Biochemist: This site mixes charged side chains with greasy leucines, prolines and exposed loop backbone. How can one small binder suit them all? The target is a Rap1a/Tai family immunity protein from an unclassified Sphingopyxis.

Target sequence: MTALKGIVLASVALASFPGHADAGIFRTGNDLWATCNTPQSNPDFYQKYYQCSGYIIGAVDSLELSSAIEGRGECIPATANVGQITDIVIAYLRDKPAKRSLMAPNVIALAMNEAFSCRMLPAPALK

Starting 93-residue minibinder: SFKSLADEYLKEMEKIEKEYKSGKIDKEEAAKKIYNAAAEFIVELAQLNQKSKKEKLSPEEQKEIIDLFYDLQKNKDFEKELESLKKILDIVR

In silico complex, binder last:
């Protein structure tokens, strides 16, 4: 009868994986601000900055791909670099603290729309 | 509530319209501001709809709002964008 005990334990382990452990799936503007606004005096500054910049560029690439699929083409100028895009998002988060509660990809899209007159579609919003 | 969020963006829309009519901004800048307001509203509405237990948008309302937003995204003309945003806000007011 030892096999029945193993099946029950596996089922309980699967059931104990609540959505609460999925905090990293949808980062907010607050989460992004925390990593992006780390002061240079912090010993983790470069780690936090590259996490910040990497997330932002990943989101921008995904938004540009979505725009291309929908036939709107790319918006971000070819002359823009990673540092510039990162600075734009940081400034948006700094200047609009009320927007920090929004999902991070949506904050990034809104920032790109303001800076480059992009018409990025916010991430899947009404599902 | 959806109504209070829609009222907030109605005020923003009216502010942009007033700036345009007074000559403070041109038509191109006004259209940009209307798009940005619409995108902000859609993002905030979606988050409010997801979190709310009592107030939910119907699938028909969601589709109508999305379709109007796509129309707004395609039309870079201030008057057409303004008309579409008014319709979006009216659905939830």
């Amino acid at each position: 009868m030892t096999a029945l005990k193993g099946i029950v334990l596996a089922s309980v382990a699967l059931a104990s994986f609540p959505g609460h452990a999925d905090a990293g799936i949808f980062r907010t503007g607050n989460d992004l601000w925390a990593t992006c606004n780390t002061p240079q005096s912090n010993p983790d500054f470069y780690q936090k900055y590259y996490q910040c910049s990497g997330y932002i560029i990943g989101a921008v690439d995904s938004l540009e791909l979505s725009s291309a699929i929908e036939g709107r083409g790319e918006c971000i100028p070819a002359t823009a670099n990673v540092g510039q895009i990162t600075d734009i998002v940081i400034a948006y988060l700094r200047d609009k603290p009320a927007k920090r509660s929004l999902m991070a990809p949506n904050v990034i899209a809104l920032a790109m729309n303001e800076a480059f007159s992009c018409r990025m579609l916010p991430a899947p919003a009404l599902k | 509530s959806f109504k209070s969020l829609a009222d907030e963006y109605l005020k923003e829309m009216e502010k942009i319209e007033k700036e345009y009519k007074s000559g403070k901004i041109d038509k191109e800048e006004a259209a940009k501001k209307i798009y940005n307001a619409a995108a902000e509203f859609i993002v905030e509405l979606a988050q409010l709809n997801q979190k709310s237990k009592k107030e939910k948008l119907s699938p028909e309302e969601q589709k109508e709002i999305i379709d109007l937003f796509y129309d707004l995204q395609k039309n870079k003309d201030f008057e057409k964008e303004l008309e579409s945003l008014k319709k979006i806000l009216d659905i939830v007011r």

Structural biologist: Every structure and outcome here is inferred by computation, not observed. Each mutant is compared with the parent, the best design up to that point.

Biochemist: What happens with the binder's tyrosine 35 to leucine, glutamate 40 to aspartate and glutamate 81 to methionine?

Structural biologist: The mutant is predicted to be severely damaging, and cannot be placed reliably. In the parent, Tyr35 hydrogen-bonds to the target's backbone at Arg119 and Met120, while Glu40 and Glu81 form salt bridges with the target's Lys99 and Arg119. Any of these substitutions could be responsible.

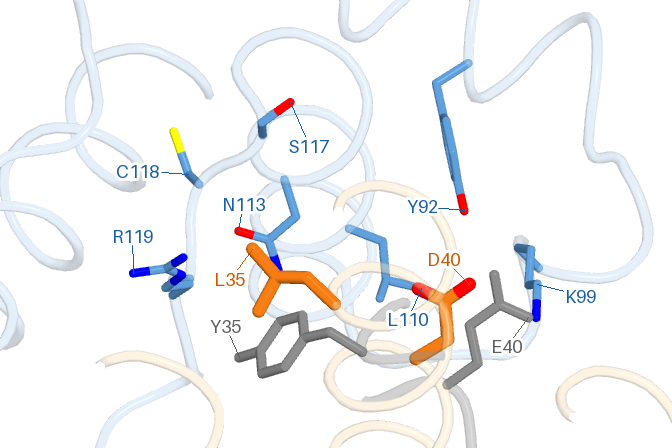
Tyrosine 35 to leucine and glutamate 40 to aspartate near the target's Lys99 and Arg119, with old side chains gray, new ones orange and target residues blue. The close-ups each come from a single predicted structure, whose polar contacts are dashed; only those that persist from model to model count as bonds in the text.

Biochemist: And alanine 39 to glutamate, in helix 2?

Structural biologist: That is expected to reduce affinity. Alanine only grazes the target, whereas glutamate meets its Leu110 and Leu121 and hydrogen-bonds to its Asn113. The binder's Tyr35 loses its bond to the Arg119 backbone, and a charge among leucines may be costly.

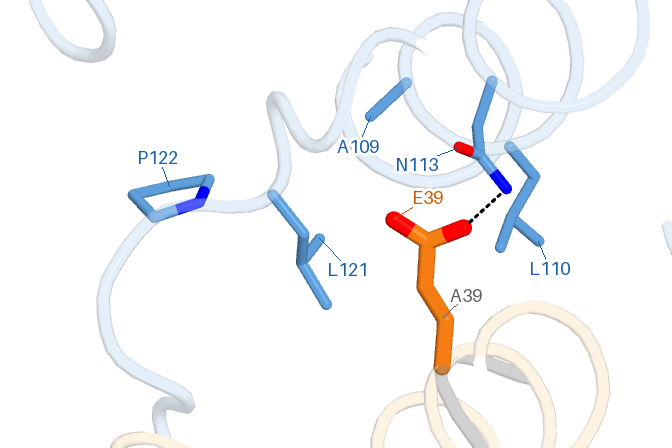
Alanine 39 to glutamate, with the target's Leu110, Asn113 and Leu121.

Biochemist: What about lysine 76 to tyrosine, in a binder loop?

Structural biologist: It is predicted to be neutral. Either side chain rests against the target's Arg119, and the parent stays.

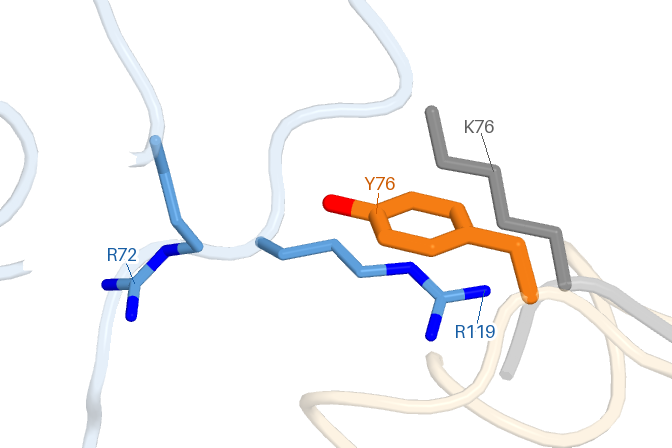
Lysine 76 to tyrosine, with the target's Arg72 and Arg119.

Biochemist: Valine 43 to histidine, in helix 2?

Structural biologist: The modelled interaction gets weaker. Valine nestles among the target's Leu102, Asn106 and Pro122. Histidine hydrogen-bonds to Asn106 and the Pro122 backbone but leaves Leu102, suggesting that a compact nonpolar group fits better.

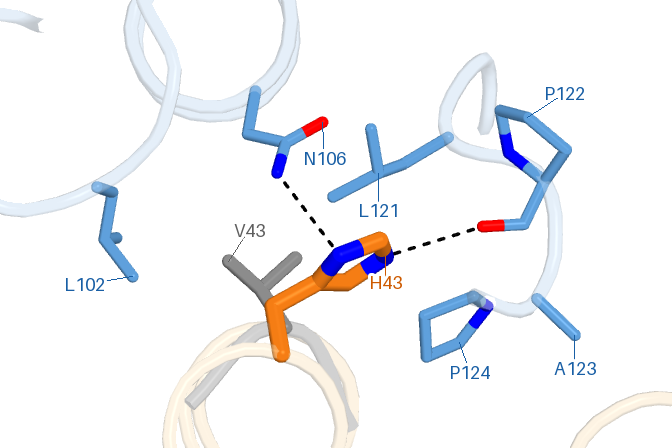
Valine 43 to histidine, with the target's Leu102, Asn106 and Pro122.

Biochemist: How does lysine 76 to tryptophan fare?

Structural biologist: It is predicted to be tolerated, without gain, so the parent stands. The ring lies against the target's Arg119, as lysine does. That residue's backbone gains a bond from the binder's Gln73 but loses one from Tyr35.

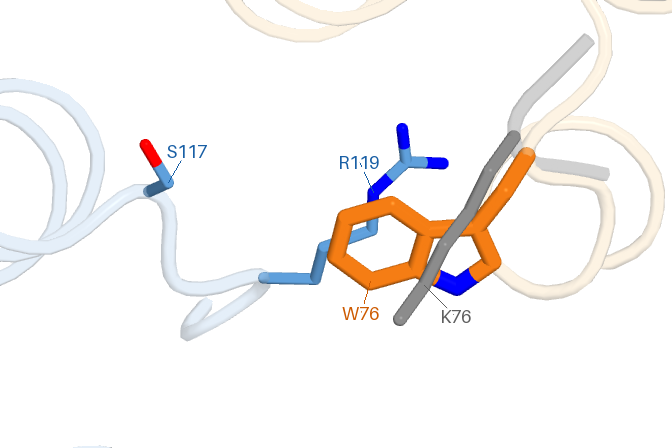
Lysine 76 to tryptophan, with the target's Ser117 and Arg119.

Biochemist: And glutamate 40 to arginine?

Structural biologist: This is computed to be highly unfavorable, leaving no trustworthy bound arrangement. Glutamate pairs with the target's Lys99 and touches its Leu110. Arginine would bring a positive charge to that lysine, so repulsion is plausible.

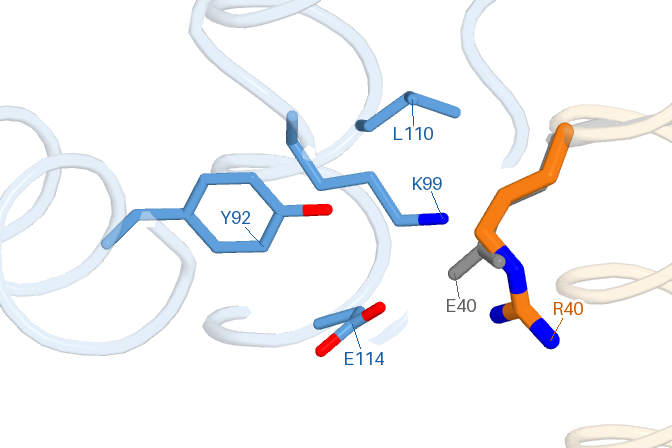
Glutamate 40 to arginine, with the target's Lys99, Leu110 and Glu114.

Biochemist: Take valine 43 to lysine, glutamine 62 to phenylalanine and lysine 76 to glutamate together.

Structural biologist: They are predicted to be strongly deleterious, and the binding geometry becomes uncertain. Lysine would put a charge into valine's largely nonpolar niche. Still, the substitutions near the target's Leu126 and Arg119 could share the blame.

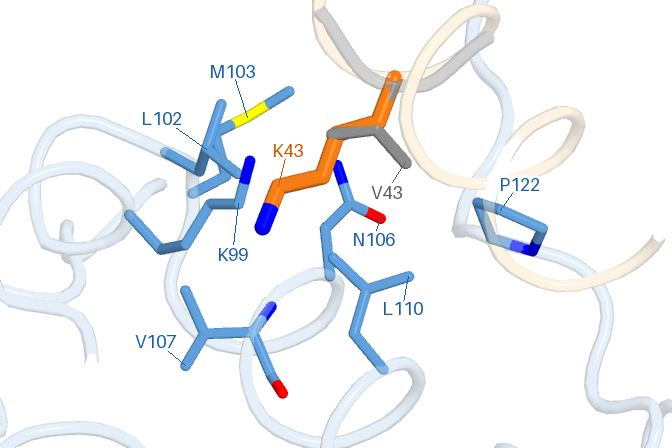
Valine 43 to lysine, overlaid on the parent's pose, with the target's Leu102, Asn106 and Pro122.

Biochemist: What does lysine 32 to asparagine do in helix 2?

Structural biologist: It is expected to enhance affinity, and this mutant becomes the parent. Lysine bonds to the target's Glu114 backbone, whereas asparagine hydrogen-bonds to its Ser117 and Arg119. A short, neutral amide probably suits that loop better than a positive charge close to arginine.

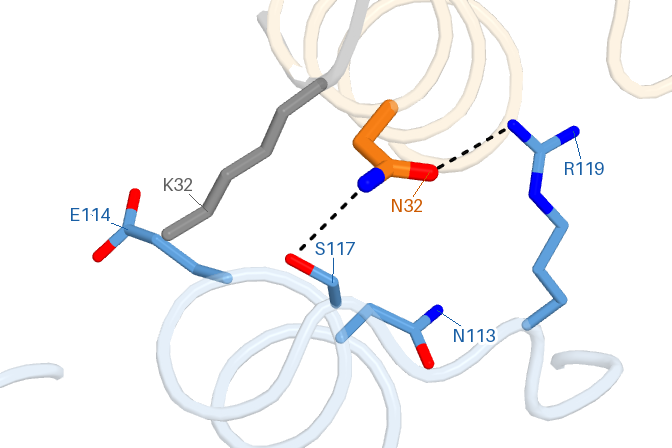
Lysine 32 to asparagine, with the target's Glu114, Ser117 and Arg119.

Biochemist: Then alanine 46 to methionine, glutamine 62 to glutamate and glutamine 73 to glycine?

Structural biologist: The combination is predicted to be advantageous and is carried forward. Positions 46 and 62 lose steady contact with the target's tail around Leu126. Position 73 trades contacts with the target's Arg119 and Leu121 for a backbone bond to its Arg72, and the binder's Tyr70 gains packing against Leu121 and Lys127. Glycine may make room, though this mutant cannot apportion credit.

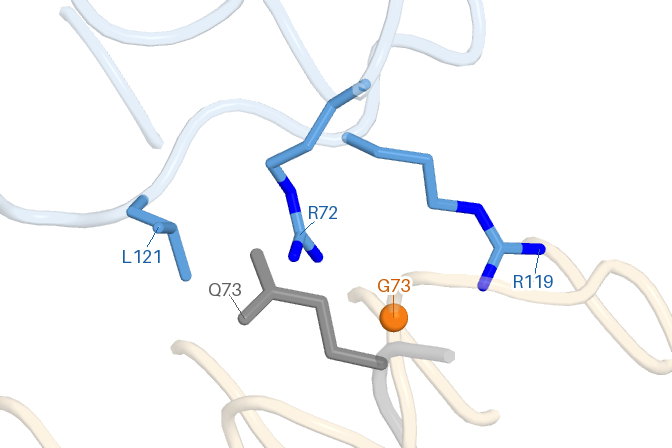
Glutamine 73 to glycine, with the target's Arg72, Arg119 and Leu121.

Biochemist: How about asparagine 32 to glutamine, glutamate 40 to phenylalanine and tyrosine 70 to aspartate?

Structural biologist: Together they are computed to be unfavorable. Gln32 still bonds to the target's Arg119. Phe40 gives up the salt bridge to the target's Lys99 but reaches its Tyr92. Asp70 pairs with the target's Arg72, abandoning tyrosine's contacts with Glu70, Leu121 and Lys127. The individual costs are unresolved.

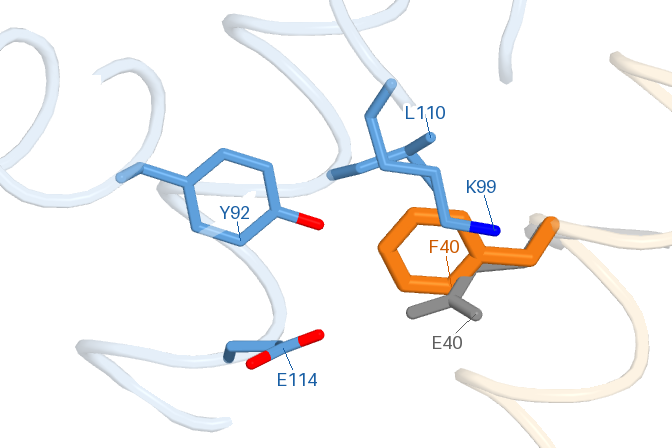
Glutamate 40 to phenylalanine, with the target's Tyr92, Lys99 and Leu110.

Biochemist: And lysine 76 to tyrosine on the present parent?

Structural biologist: Here it is predicted to be beneficial, and it is kept. Lysine now hardly reaches the target's Arg119, whereas tyrosine lies against it, and the binder's Gly73 gains a backbone bond there. Aromatic rings pair well with arginine, but the earlier neutral prediction suggests that the benefit depends on the surroundings.

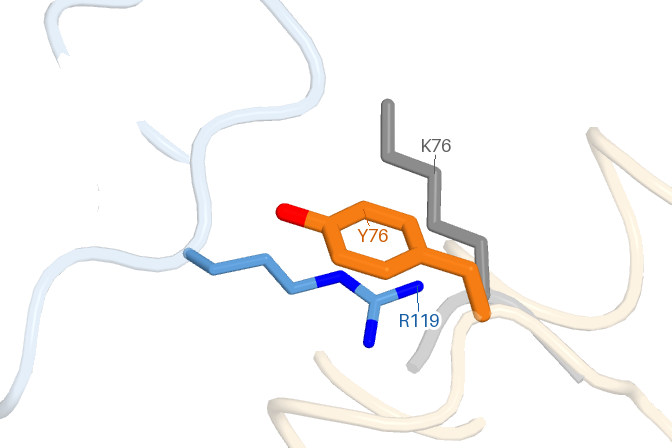
Lysine 76 to tyrosine beside the target's Arg119, with the old binder overlaid on the new pose.

Biochemist: What of tyrosine 9 to phenylalanine, asparagine 32 to tyrosine and tyrosine 70 to phenylalanine?

Structural biologist: The modelled interaction gets much weaker. Position 9, in helix 1, has little contact to lose. Tyr32 lacks asparagine's hydrogen bond to the target's Arg119, and Phe70 lacks the hydroxyl for bonding to the target's Glu70. Both losses may matter.

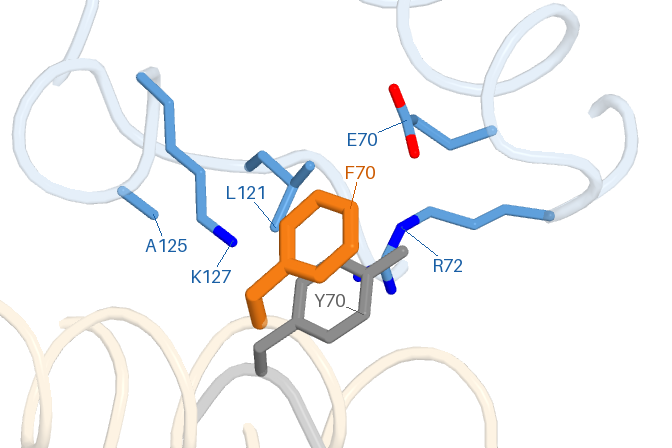
Tyrosine 70 to phenylalanine, with the target's Glu70, Leu121 and Lys127.

Biochemist: Phenylalanine 69 to leucine, in helix 3?

Structural biologist: Affinity is expected to fall. The ring covers the target's Pro122 and Ala125, while leucine shifts to Leu121 and Pro122, and the binder's Ile42 loses the target's Pro124. The broader ring probably supports this proline-rich stretch better.

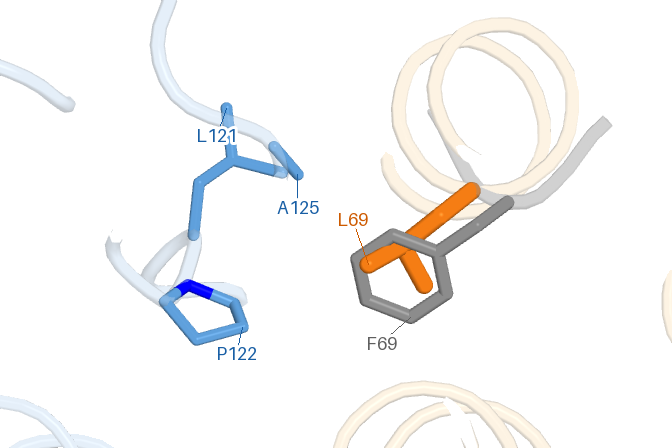
Phenylalanine 69 to leucine, with the target's Leu121, Pro122 and Ala125.

Biochemist: Suppose we change glycine 73 to glutamine again.

Structural biologist: That is predicted to be deleterious. Glutamine adds hydrogen bonding to the target's Arg119 backbone, but the binder's Tyr35 loses its bond there, and Tyr70 its bond to the target's Glu70. This isolates a preference for glycine, perhaps because a side chain displaces neighboring contacts.

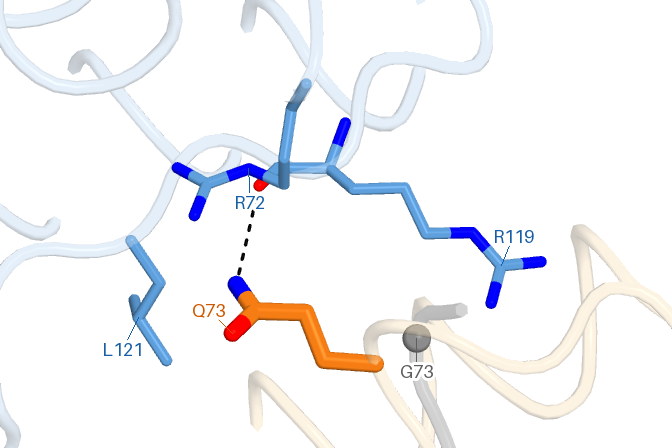
Glycine 73 to glutamine, with the target's Arg72, Arg119 and Leu121.

Biochemist: And asparagine 32 to isoleucine, phenylalanine 69 to valine and tyrosine 70 to serine?

Structural biologist: The set is predicted to be very damaging. Ile32 cannot hydrogen-bond through its side chain to the target's Arg119, Val69 leaves the target's Pro122 and Ala125, and Ser70 merely brushes its Arg72. Polar and packing contacts disappear together, so no single cause stands out.

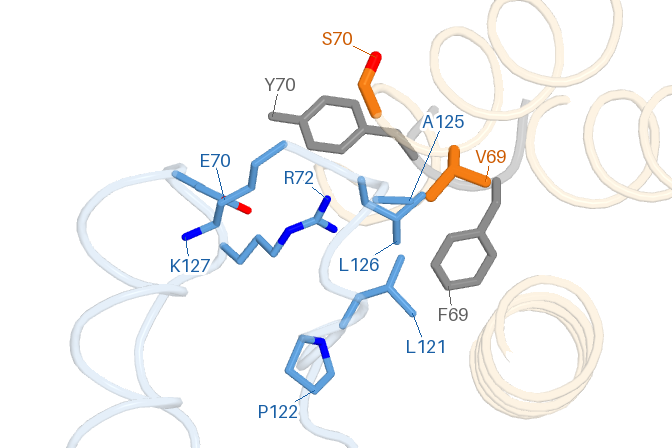
Tyrosine 70 to serine and phenylalanine 69 to valine, with the target's Glu70, Arg72 and Pro122.

Biochemist: What about glutamate 40 to methionine, tyrosine 70 to arginine and lysine 74 to glutamine?

Structural biologist: This mutant is computed to be favorable and becomes the parent. Met40 keeps the packing on the target's Lys99 and Leu110, so that salt bridge appears dispensable here. Arg70 pairs with the target's Glu70 and bonds to its Ala125 backbone, despite the positive Arg72 and Lys127 nearby. Gln74 settles against the target's Arg72, possibly easing repulsion. The credit belongs to the set.

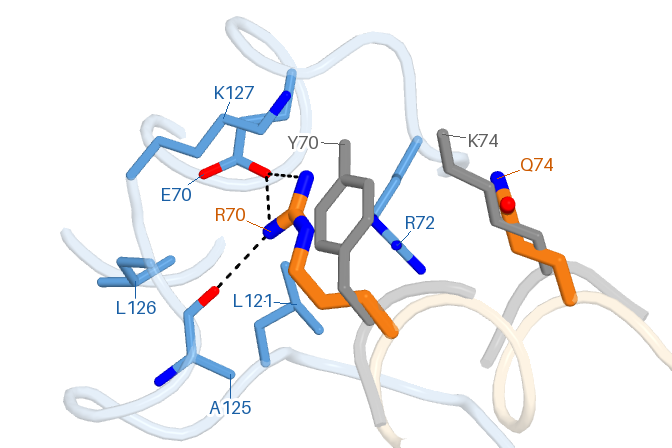
Tyrosine 70 to arginine and lysine 74 to glutamine, with the target's Glu70, Arg72 and Ala125.

Biochemist: How do tyrosine 35 to leucine, methionine 40 to alanine and tyrosine 76 to arginine fare?

Structural biologist: They are expected to reduce affinity sharply, with no dependable placement on the target. Leu35 cannot make tyrosine's side-chain hydrogen bonds, Ala40 offers little to the target's Lys99 and Leu110, and Arg76 would face its like-charged Arg119. Each is a plausible liability.

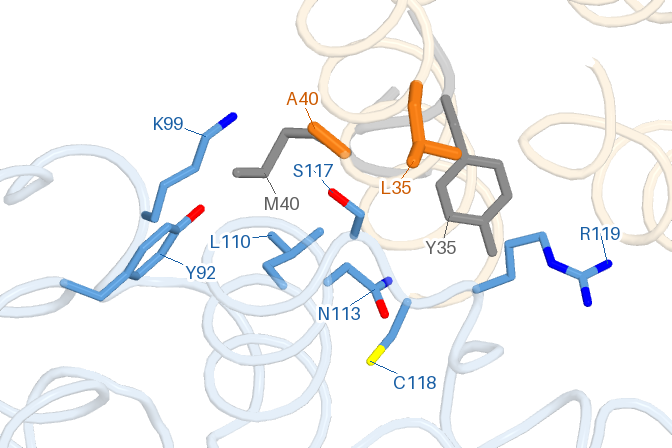
Tyrosine 35 to leucine and methionine 40 to alanine, with the target's Lys99, Leu110 and Arg119.

Biochemist: And the binder's arginine 70 to glutamate?

Structural biologist: The modelled interaction becomes far weaker. The salt bridge to the target's Glu70 goes, as does packing on its Leu121 and Lys127, leaving only a glancing contact with Ala125. Lost reach and repulsion from the target's glutamate probably outweigh any attraction to the nearby positive charges.

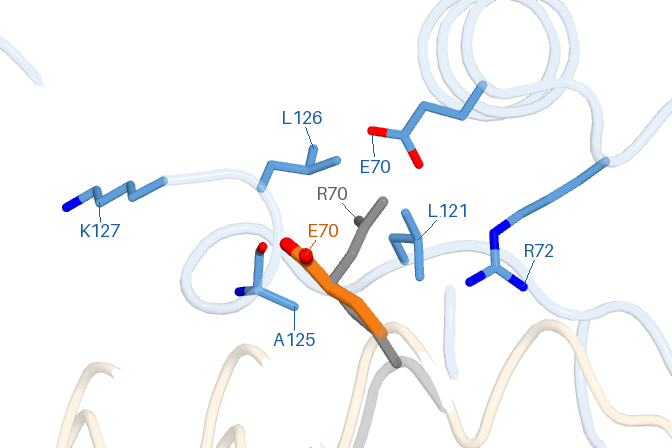
Arginine 70 to glutamate, with the target's Glu70, Leu121 and Lys127.

Biochemist: Which design comes out best overall?

Structural biologist: The current parent, carrying Asn32, Met40, Met46, Glu62, Arg70, Gly73, Gln74 and Tyr76. It is predicted to be far more favorable than the start, with a confidently modelled interface.

Final sequence: SFKSLADEYLKEMEKIEKEYKSGKIDKEEAANKIYNAAAMFIVELMQLNQKSKKEKLSPEEEKEIIDLFRDLGQNYDFEKELESLKKILDIVR

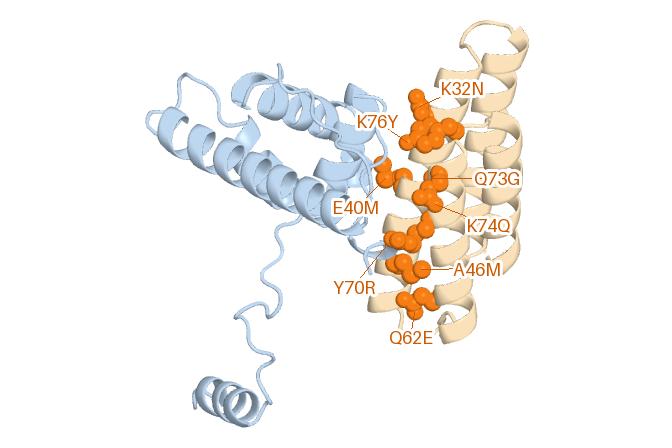
The final complex, with the target pale blue, the binder pale orange and side chains that differ from the start as orange spheres.

Biochemist: So what does this target want from a binder?

Structural biologist: The predictions favor surrounding the target's Arg119 with Asn32 for hydrogen bonding, Tyr76 for packing and Gly73 for a close backbone approach. Tyr35 and Glu81 also engage it, though neither is changed alone. They favor compact, nonpolar Val43 against the target's Leu102 and Pro122, aromatic Phe69 over its Pro122 and Ala125, and a long side chain at binder position 70, such as arginine, able to donate a hydrogen bond to the target's Glu70. Position 40 accommodates methionine or glutamate beside the target's Lys99 and Leu110.

The predictions argue against arginine at binder position 40, glutamate at 39 or 70, histidine at 43, leucine at 69 and glutamine at 73. A new hydrogen bond is a poor modelled bargain when it disturbs the contacts around it.